A binder for the DUF1499 domain-containing protein from Algihabitans faces a mixed chemical problem. The site is made largely of loops, where leucines and aromatic rings lie among backbone groups that need hydrogen bonds, with charged residues nearby. How can a helical minibinder cover the oily parts while satisfying the polar ones?

Target: MILDLQNLTPPKKPNWHLVVPSGWAHTHAQARAPRFDVPLDILREALVAVAAEEPRCHLLALDKDARQAEFEQKSGLFGFPDRIVVEFVPLGNGASTLALYSYAVKGYWDLGVNRKRLERWLAALPAQIATLLSEEAPQVD

Starting binder: DRERFRRVVRGMRRVVARARRDGLSRSEIEARVEEIKEMAEQIREEYNNEELEEALEEFEREMLNYLVEQEEQ

Co-folded model of the target and the binder:
């Protein structure tokens, strides 16, 4: 397990953003993640594709047993490292959702960078999912 | 216009380097930040893109964090 997102107590600094599934009891979450009508494996692949399109963003770790992925994104001028931990959550009936925690590795302020990142990543997921589903559709002979 | 943008970025880097090397007071930081913002405003109509806005946000983040670090020393 990379981080225990369900029981996470973020730092008291304004340098992180936490999005969790609607079914989680979490006192610190700043937003709730949507339901996606795709299996967990498709959602994971879509999220990895979203991150791969981000500048200066790299996959650091995959923990298959915990269904978690970790990324690092550095800023372009001064190299501020931010980390993003994602946990993929199955919902049954071919649906899934996720938790996302984006935070600054150092410094007190992030000036909303981590919130804007997660909002951007979440907004990009439907298009990546649609692309993956079209690539997996059987060809008509 | 690319050169004017590069001049703004060089100004940002010089302020950060000077702060790290010699230290700057709060009033000096505020003055330098205002100078950089004025330079950026002069080119914004001609160089209106995400690159300039990202650079300004990153510079502001560095300077505010520098000031917090100074207050903790």
């Amino acid at each position: 397990m990379i981080l225990d997102l369900q029981n996470l107590t973020p730092p008291k600094k304004p340098n992180w953003h936490l999005v969790v599934p609607s079914g989680w009891a979490h006192t610190h979450a700043q937003a709730r993640a949507p339901r996606f009508d795709v299996p967990l494996d498709i959602l994971r692949e879509a999220l990895v594709a979203v991150a791969a399109e981000e500048p200066r963003c790299h996959l650091l770790a995959l923990d298959k047993d915990a269904r978690q992925a970790e990324f690092e994104q550095k800023s372009g001028l001064f190299g501020f490292p931010d980390r993003i931990v994602v946990e993929f959550v199955p919902l049954g009936n071919g649906a899934s959702t996720l938790a996302l925690y984006s935070y600054a590795v150092k410094g007190y302020w992030d000036l909303g960078v981590n919130r804007k990142r997660l909002e951007r990543w979440l907004a990009a997921l439907p298009a990546q999912i649609a692309t993956l589903l079209s690539e997996e559709a059987p060809q008509v002979d | 216009d690319r050169e004017r943008f590069r001049r703004v970025v060089r100004g940002m880097r010089r302020v950060v380097a000077r702060a790290r090397r010699d230290g700057l007071s709060r009033s000096e930081i505020e003055a330098r930040v205002e100078e950089i913002k004025e330079m950026a405003e002069q080119i914004r109509e001609e160089y209106n893109n995400e690159e300039l806005e990202e650079a300004l946000e990153e510079f502001e983040r560095e300077m505010l964090n520098y000031l917090v670090e100074q207050e903790e020393q």

All structures and changes in binding here come from prediction, not measurement. Residues numbered 75 or above belong to the target, and lower ones to the binder unless stated otherwise. The starting design, whose first and third helices meet the site, is the current lead.

## V9W, R13M, F59I

Val9 rests on Leu77, Arg13 hydrogen-bonds to that residue's backbone, and Phe59 lies against Phe78. How does the binder compare after V9W, R13M and F59I?

It is predicted to bind far worse. No reliable bound structure emerges, so blame cannot be assigned, although all three replacements alter the same hydrophobic patch.

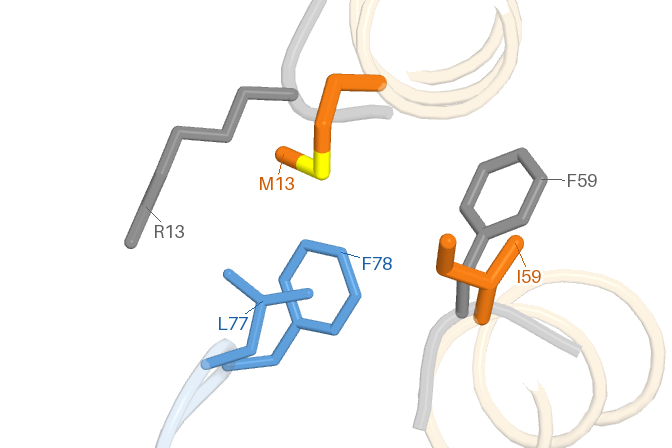
R13M and F59I near Leu77 and Phe78, with old side chains gray, new ones orange and target residues blue. Dashes in these pictures mark polar contacts in a single prediction; some don't hold up in repeat predictions, and the text doesn't count them.

## I36V, E58D, E60L

Ile36 has no steady target contact, Glu60 meets Leu111, and Glu58 hydrogen-bonds to Ser75 and the backbone of residues 76–78 while touching Phe80. How does the I36V, E58D, E60L variant rank?

Its predicted affinity falls short. Asp58 no longer reaches Gly76 or Phe80, and Leu60 only grazes Leu111. Val9, Arg13 and Arg61 also lose contacts, which may outweigh small gains elsewhere.

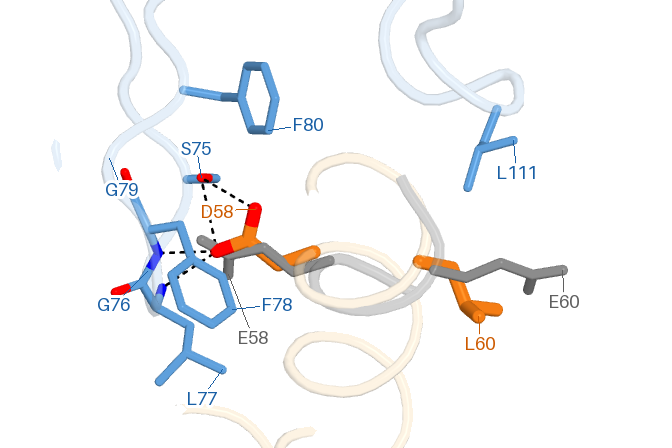
E58D and E60L beside target residues 75–80 and Leu111.

## F59W, R61E, V68F

Phe59 touches Phe78 and Val68 touches Tyr108. Arg61 lies along Phe80, Asp110 and Leu111, bonds to Trp109's backbone and forms a salt bridge with Asp82. Do F59W, R61E and V68F weaken or strengthen binding?

They weaken predicted binding greatly, leaving no dependable pose. Glu61 would plausibly repel Asp82, and the larger rings may add crowding.

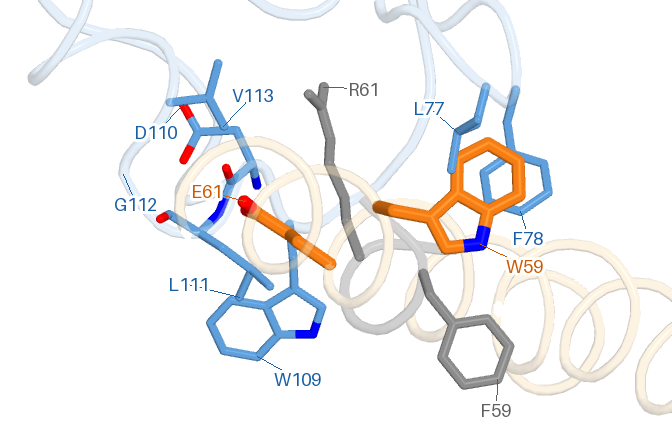
R61E and F59W, laid onto the earlier pose, near Phe78 and target residues 109–113.

## E57Q, E58D, V68A

Glu57 pairs with Lys116, Glu58 holds the loop after Ser75, and Val68 touches Tyr108. How would binding shift with E57Q, E58D and V68A?

It would probably strengthen, and this variant becomes the current lead. Gln57 trades the salt bridge for contact with Val113, Ala68 brushes Tyr108 and Trp109, and Leu64 gains Trp109. Asp58 still bonds to Ser75 and the Leu77 and Phe78 backbone. Since E58D also appears in a weaker variant, its companions seem to matter.

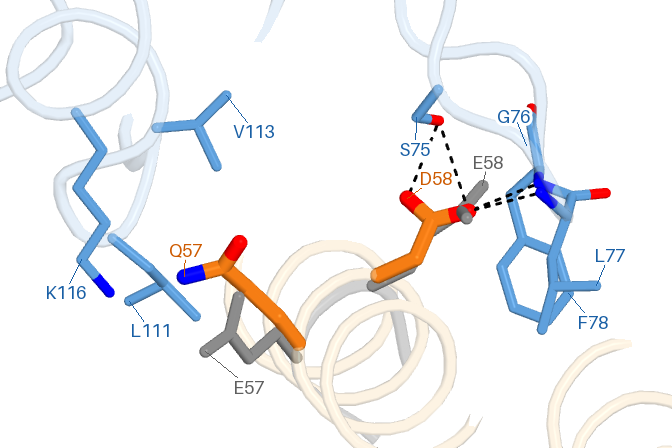
E58D and E57Q with target residues 75–78, Val113 and Lys116.

## V9D, E62P, L64E

Val9 touches Leu77, Glu62 lies against Phe78 and Phe80, and Leu64 covers Trp109 and Leu111. Do V9D, E62P and L64E strengthen binding?

No, modelled binding is much weaker, with no trustworthy pose. Proline likely disrupts the third helix, while two new carboxylates would face oily surfaces.

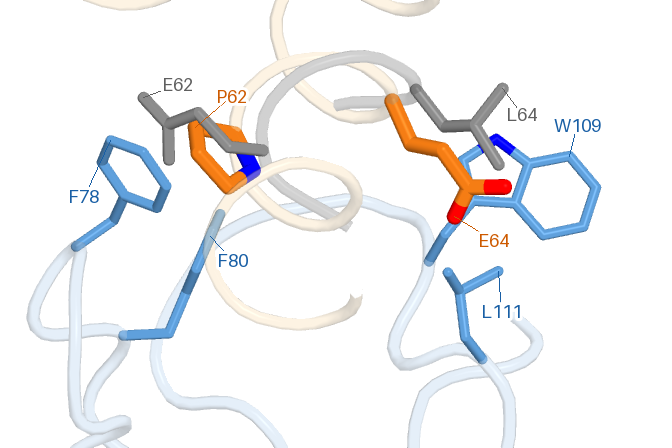
L64E and E62P, laid onto the earlier pose, near Phe78, Phe80, Trp109 and Leu111.

## V9R, E62A, L64A

Val9, Glu62 and Leu64 still make those hydrophobic contacts. How does the binder compare after V9R, E62A and L64A?

It is predicted to bind better and becomes the current lead. Each new residue keeps its predecessor's partners. Met12 and Arg13 now lie against Leu77 and Asp58 reaches Phe80, although Arg61 loses Leu111. Small, helix-favoring alanines may let the surfaces settle together, while arginine's hydrocarbon stem suits Leu77.

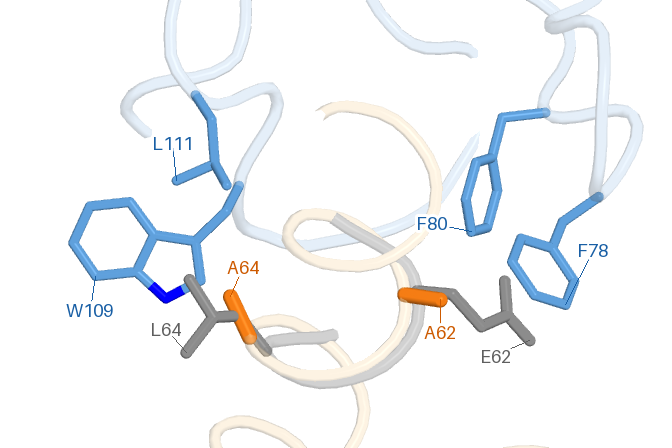
E62A and L64A against Phe78, Phe80, Trp109 and Leu111.

## V16Y, Q57F, A62R

Val16 touches Phe78, Gln57 meets Val113 and bonds to Leu111's backbone, and Ala62 faces Phe78 and Phe80. How does the V16Y, Q57F, A62R variant rank?

Its computed affinity falls far short, and it docks differently. Phe57 lands among Phe80, Trp109 and their neighbors, Tyr16 loses contact, and Arg62 merely brushes Leu111. The added bulk probably cannot fit the earlier arrangement.

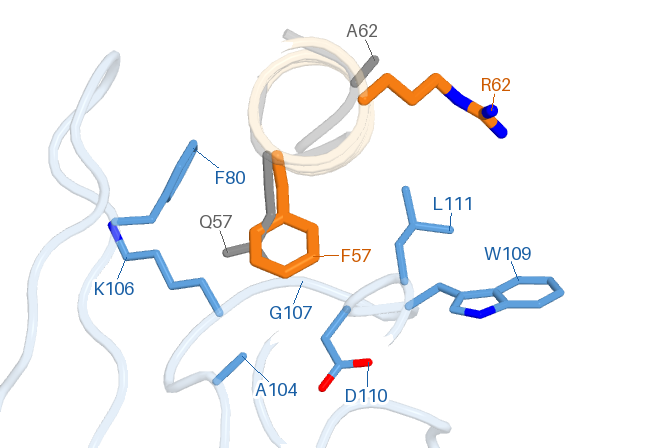
Q57F and A62R, with the old binder laid onto the new pose, near Phe80, Trp109 and Leu111.

## R9V, A64V, N65V

Arg9 touches Leu77, and Ala64 touches Trp109 and Leu111. Asn65 meets Gly107 and bonds to the Tyr108 and Trp109 backbone. Do R9V, A64V and N65V weaken or strengthen binding?

They weaken it sharply in the prediction. Val9 keeps Leu77, but Val64 loses Leu111 and Val65 touches only Phe80. Valine's side chain cannot hydrogen-bond, so an anchor is probably lost.

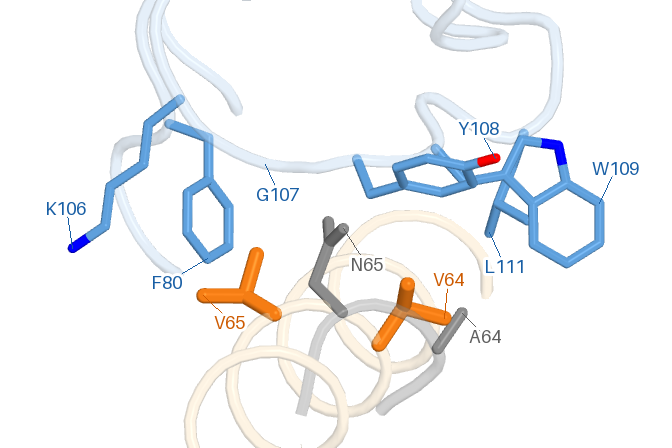
N65V and A64V near Phe80, Tyr108, Trp109 and Leu111.

## R20Y, D22E, E60L

Arg20 and Asp22 have no steady target contact, and Glu60 only skims Leu111. How would binding shift with R20Y, D22E and E60L?

It would likely strengthen, making this variant the current lead. Arg61 regains Leu111, but the replaced positions gain no contacts, so the cause is unclear. E60L also appears in a weaker variant and cannot simply take the credit.

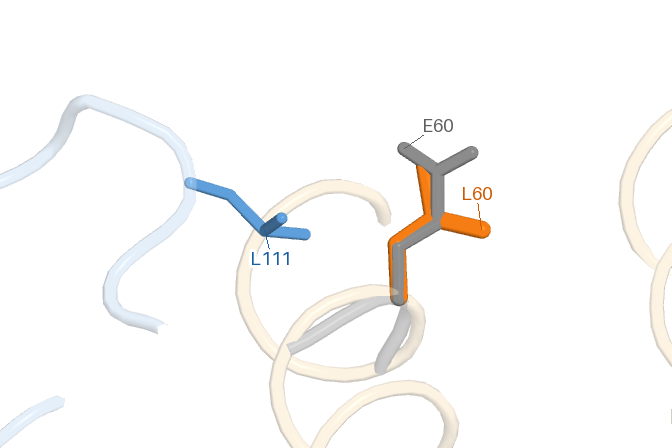
E60L beside Leu111.

## I29V, I36V, L56V

The binder's Ile29, Ile36 and Leu56 make no lasting target contact. Do I29V, I36V and L56V strengthen binding?

No, predicted binding stays about the same, and the current lead stands. The valines also stay clear of the target, suggesting that modest trimming there is tolerated.

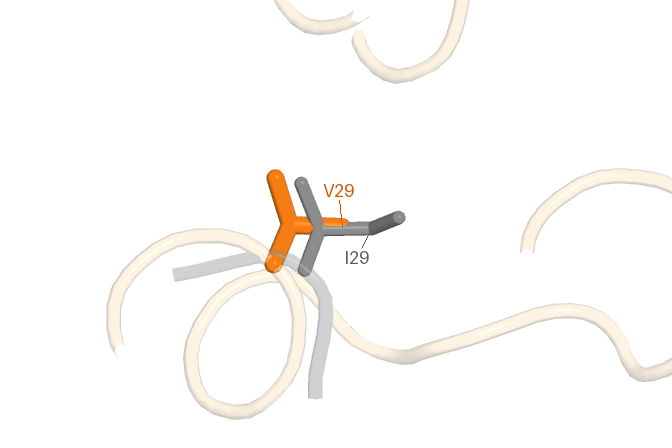
I29V, with no target residue close enough to be drawn.

## K37R, Q57E, D58S

Lys37 is off the interface, Gln57 bonds to Leu111's backbone, and Asp58 holds Ser75, Leu77, Phe78 and Phe80. How does the binder compare after K37R, Q57E and D58S?

It is predicted to bind much worse. Glu57 loses its hydrogen bond, and Ser58 gives up Phe80 and the bond to Leu77. A lone hydroxyl probably cannot match a carboxylate at accepting several backbone hydrogen bonds.

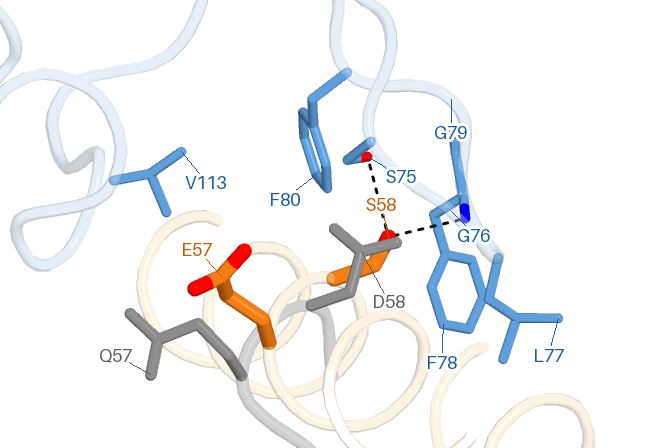
D58S and Q57E with target residues 75–80 and Val113.

## K37Y, D58S, L60D

Lys37 contacts nothing on the target, Asp58 grips the loop after Ser75, and Leu60 grazes Leu111. How does the K37Y, D58S, L60D variant rank?

Its predicted affinity is far lower, and no convincing pose forms. Serine is the shared suspect with the previous variant, though neither tests it alone.

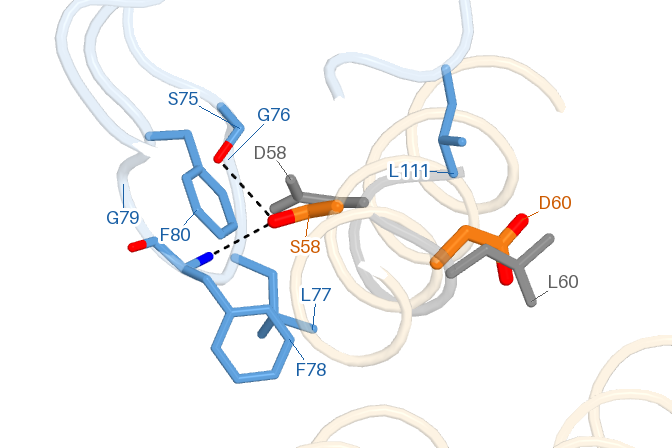
D58S and L60D near target residues 75–80 and Leu111.

## R9Y, Q57H, R61Q

Arg9 touches Leu77, Gln57 bonds to Leu111, and Arg61 pairs with Asp82. Do R9Y, Q57H and R61Q weaken or strengthen binding?

They weaken modelled binding considerably. His57 keeps its hydrogen bond, but Tyr9 leaves Leu77. Gln61 preserves arginine's packing and bonds to Trp109, yet lacks the salt bridge, suggesting that charge matters here.

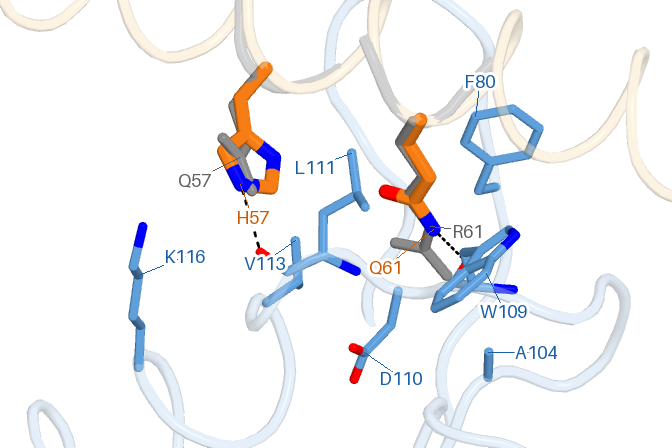
R61Q and Q57H near Phe80, Trp109, Asp110, Leu111 and Val113.

## L60M, A62Y, N65W

Leu60 skims Leu111, Ala62 faces Phe78 and Phe80, and Asn65 bonds to Tyr108 and Trp109. How would binding shift with L60M, A62Y and N65W?

It would likely weaken a great deal. Met60 meets Leu111 and Tyr62 keeps both rings, but Trp65 loses both backbone bonds. Asp58 and Ala64 each lose a contact, as though the bulk holds the helix away.

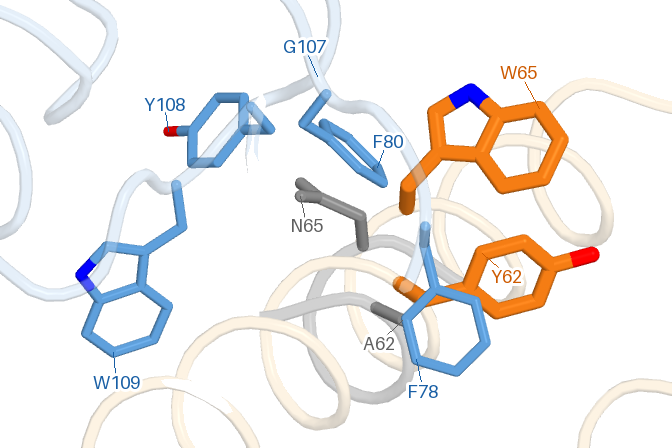
N65W and A62Y near Phe78, Phe80, Tyr108 and Trp109.

## E54K, L60M, R61F

Glu54 pairs with the target's Arg56, Leu60 brushes Leu111, and Arg61 pairs with Asp82. Do E54K, L60M and R61F strengthen binding?

No, computed binding is far weaker and the pose shifts. Phe61 meets Trp109 and Leu111, while Lys54 and Met60 lack steady contacts. Hydrophobic packing apparently cannot repay two lost salt bridges.

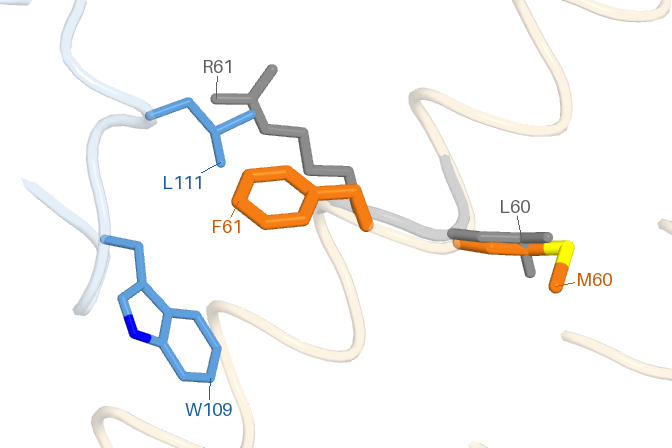
R61F and L60M, with the old binder laid onto the new pose, near Trp109 and Leu111.

## F59V, A64S, A68V

Phe59 lies against Phe78, Ala64 touches Trp109 and Leu111, and Ala68 grazes Tyr108 and Trp109. How does the binder compare after F59V, A64S and A68V?

It is predicted to bind far worse. Val68 makes fuller contact, but Val59 scarcely reaches Phe78, and both Ser64 and Arg61 lose Leu111. Thinner hydrophobic cover is the likely cost.

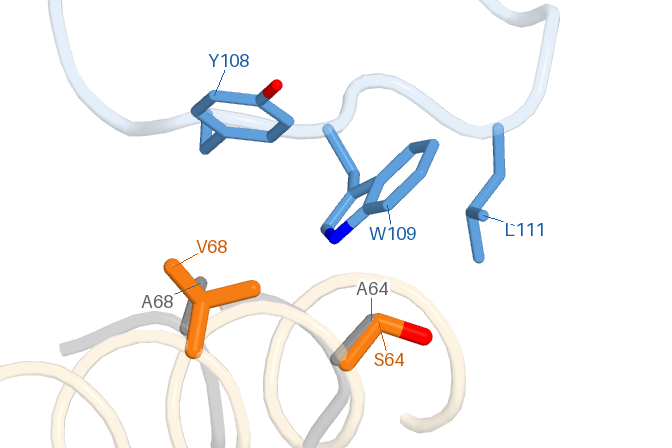
A64S and A68V near Tyr108, Trp109 and Leu111.

## R13K, Q57L, R61S

Arg13 lies along Leu77 and Phe78, Gln57 bonds to Leu111, and Arg61 reaches Phe80, Asp82, Asp110 and Leu111. How does the R13K, Q57L, R61S variant rank?

Its predicted affinity falls well short. Lys13 loses Phe78, Leu57 cannot make the hydrogen bond, and Ser61 keeps only Leu111, probably being too short and lacking the charge for Asp82.

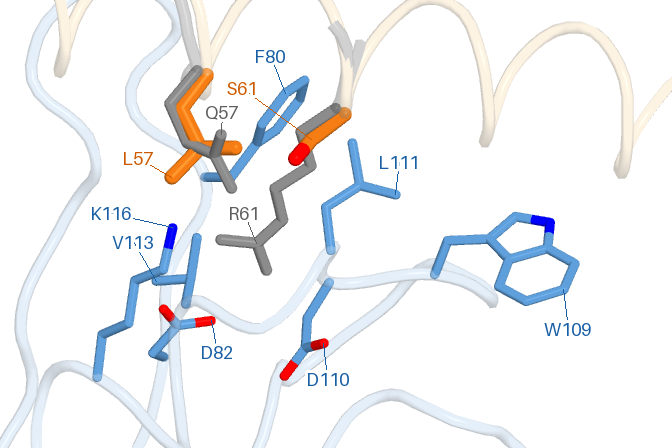
R61S and Q57L near Phe80, Asp82, Leu111 and Val113.

## What this target wants

The best design carries V9R, R20Y, D22E, E57Q, E58D, E60L, E62A, L64A and V68A. It is predicted to bind far better than the start, with a confidently modelled interface.

Final binder: DRERFRRVRRGMRRVVARAYREGLSRSEIEARVEEIKEMAEQIREEYNNEELEEALQDFLRAMANYLAEQEEQ

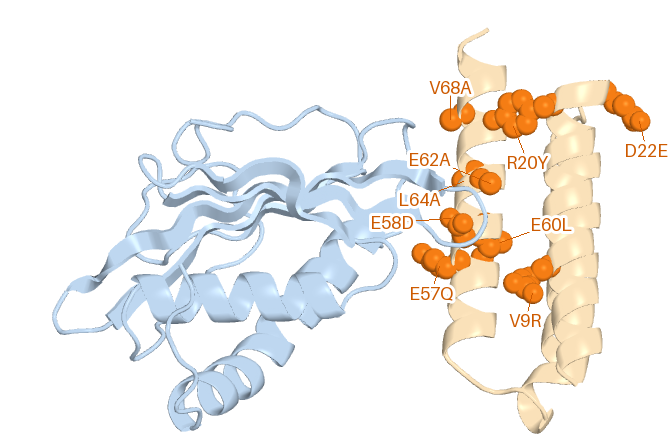
The final complex, with the target pale blue, the binder pale orange and changed side chains as orange spheres.

Because replacements come in groups, lessons about single positions are inferences. The predictions favor polar anchors along the third helix: a carboxylate at 58 for Ser75 and the adjoining backbone, arginine at 61 for Asp82, and asparagine at 65 for the Tyr108 and Trp109 backbone. Gln57 bonding to Leu111 and Glu54 pairing with the target's Arg56 support them.

Around these anchors, the predictions favor covering Leu77 and Phe78 with Phe59, Val16, Met12 and the stems of Arg9 and Arg13, and keeping alanine at 62 and 64, where the helix meets the target's rings. They disfavor proline in that helix, bulky side chains at 62 and 65, serine at 58, and any trade of an anchor's charge or hydrogen bonds for extra hydrophobic surface.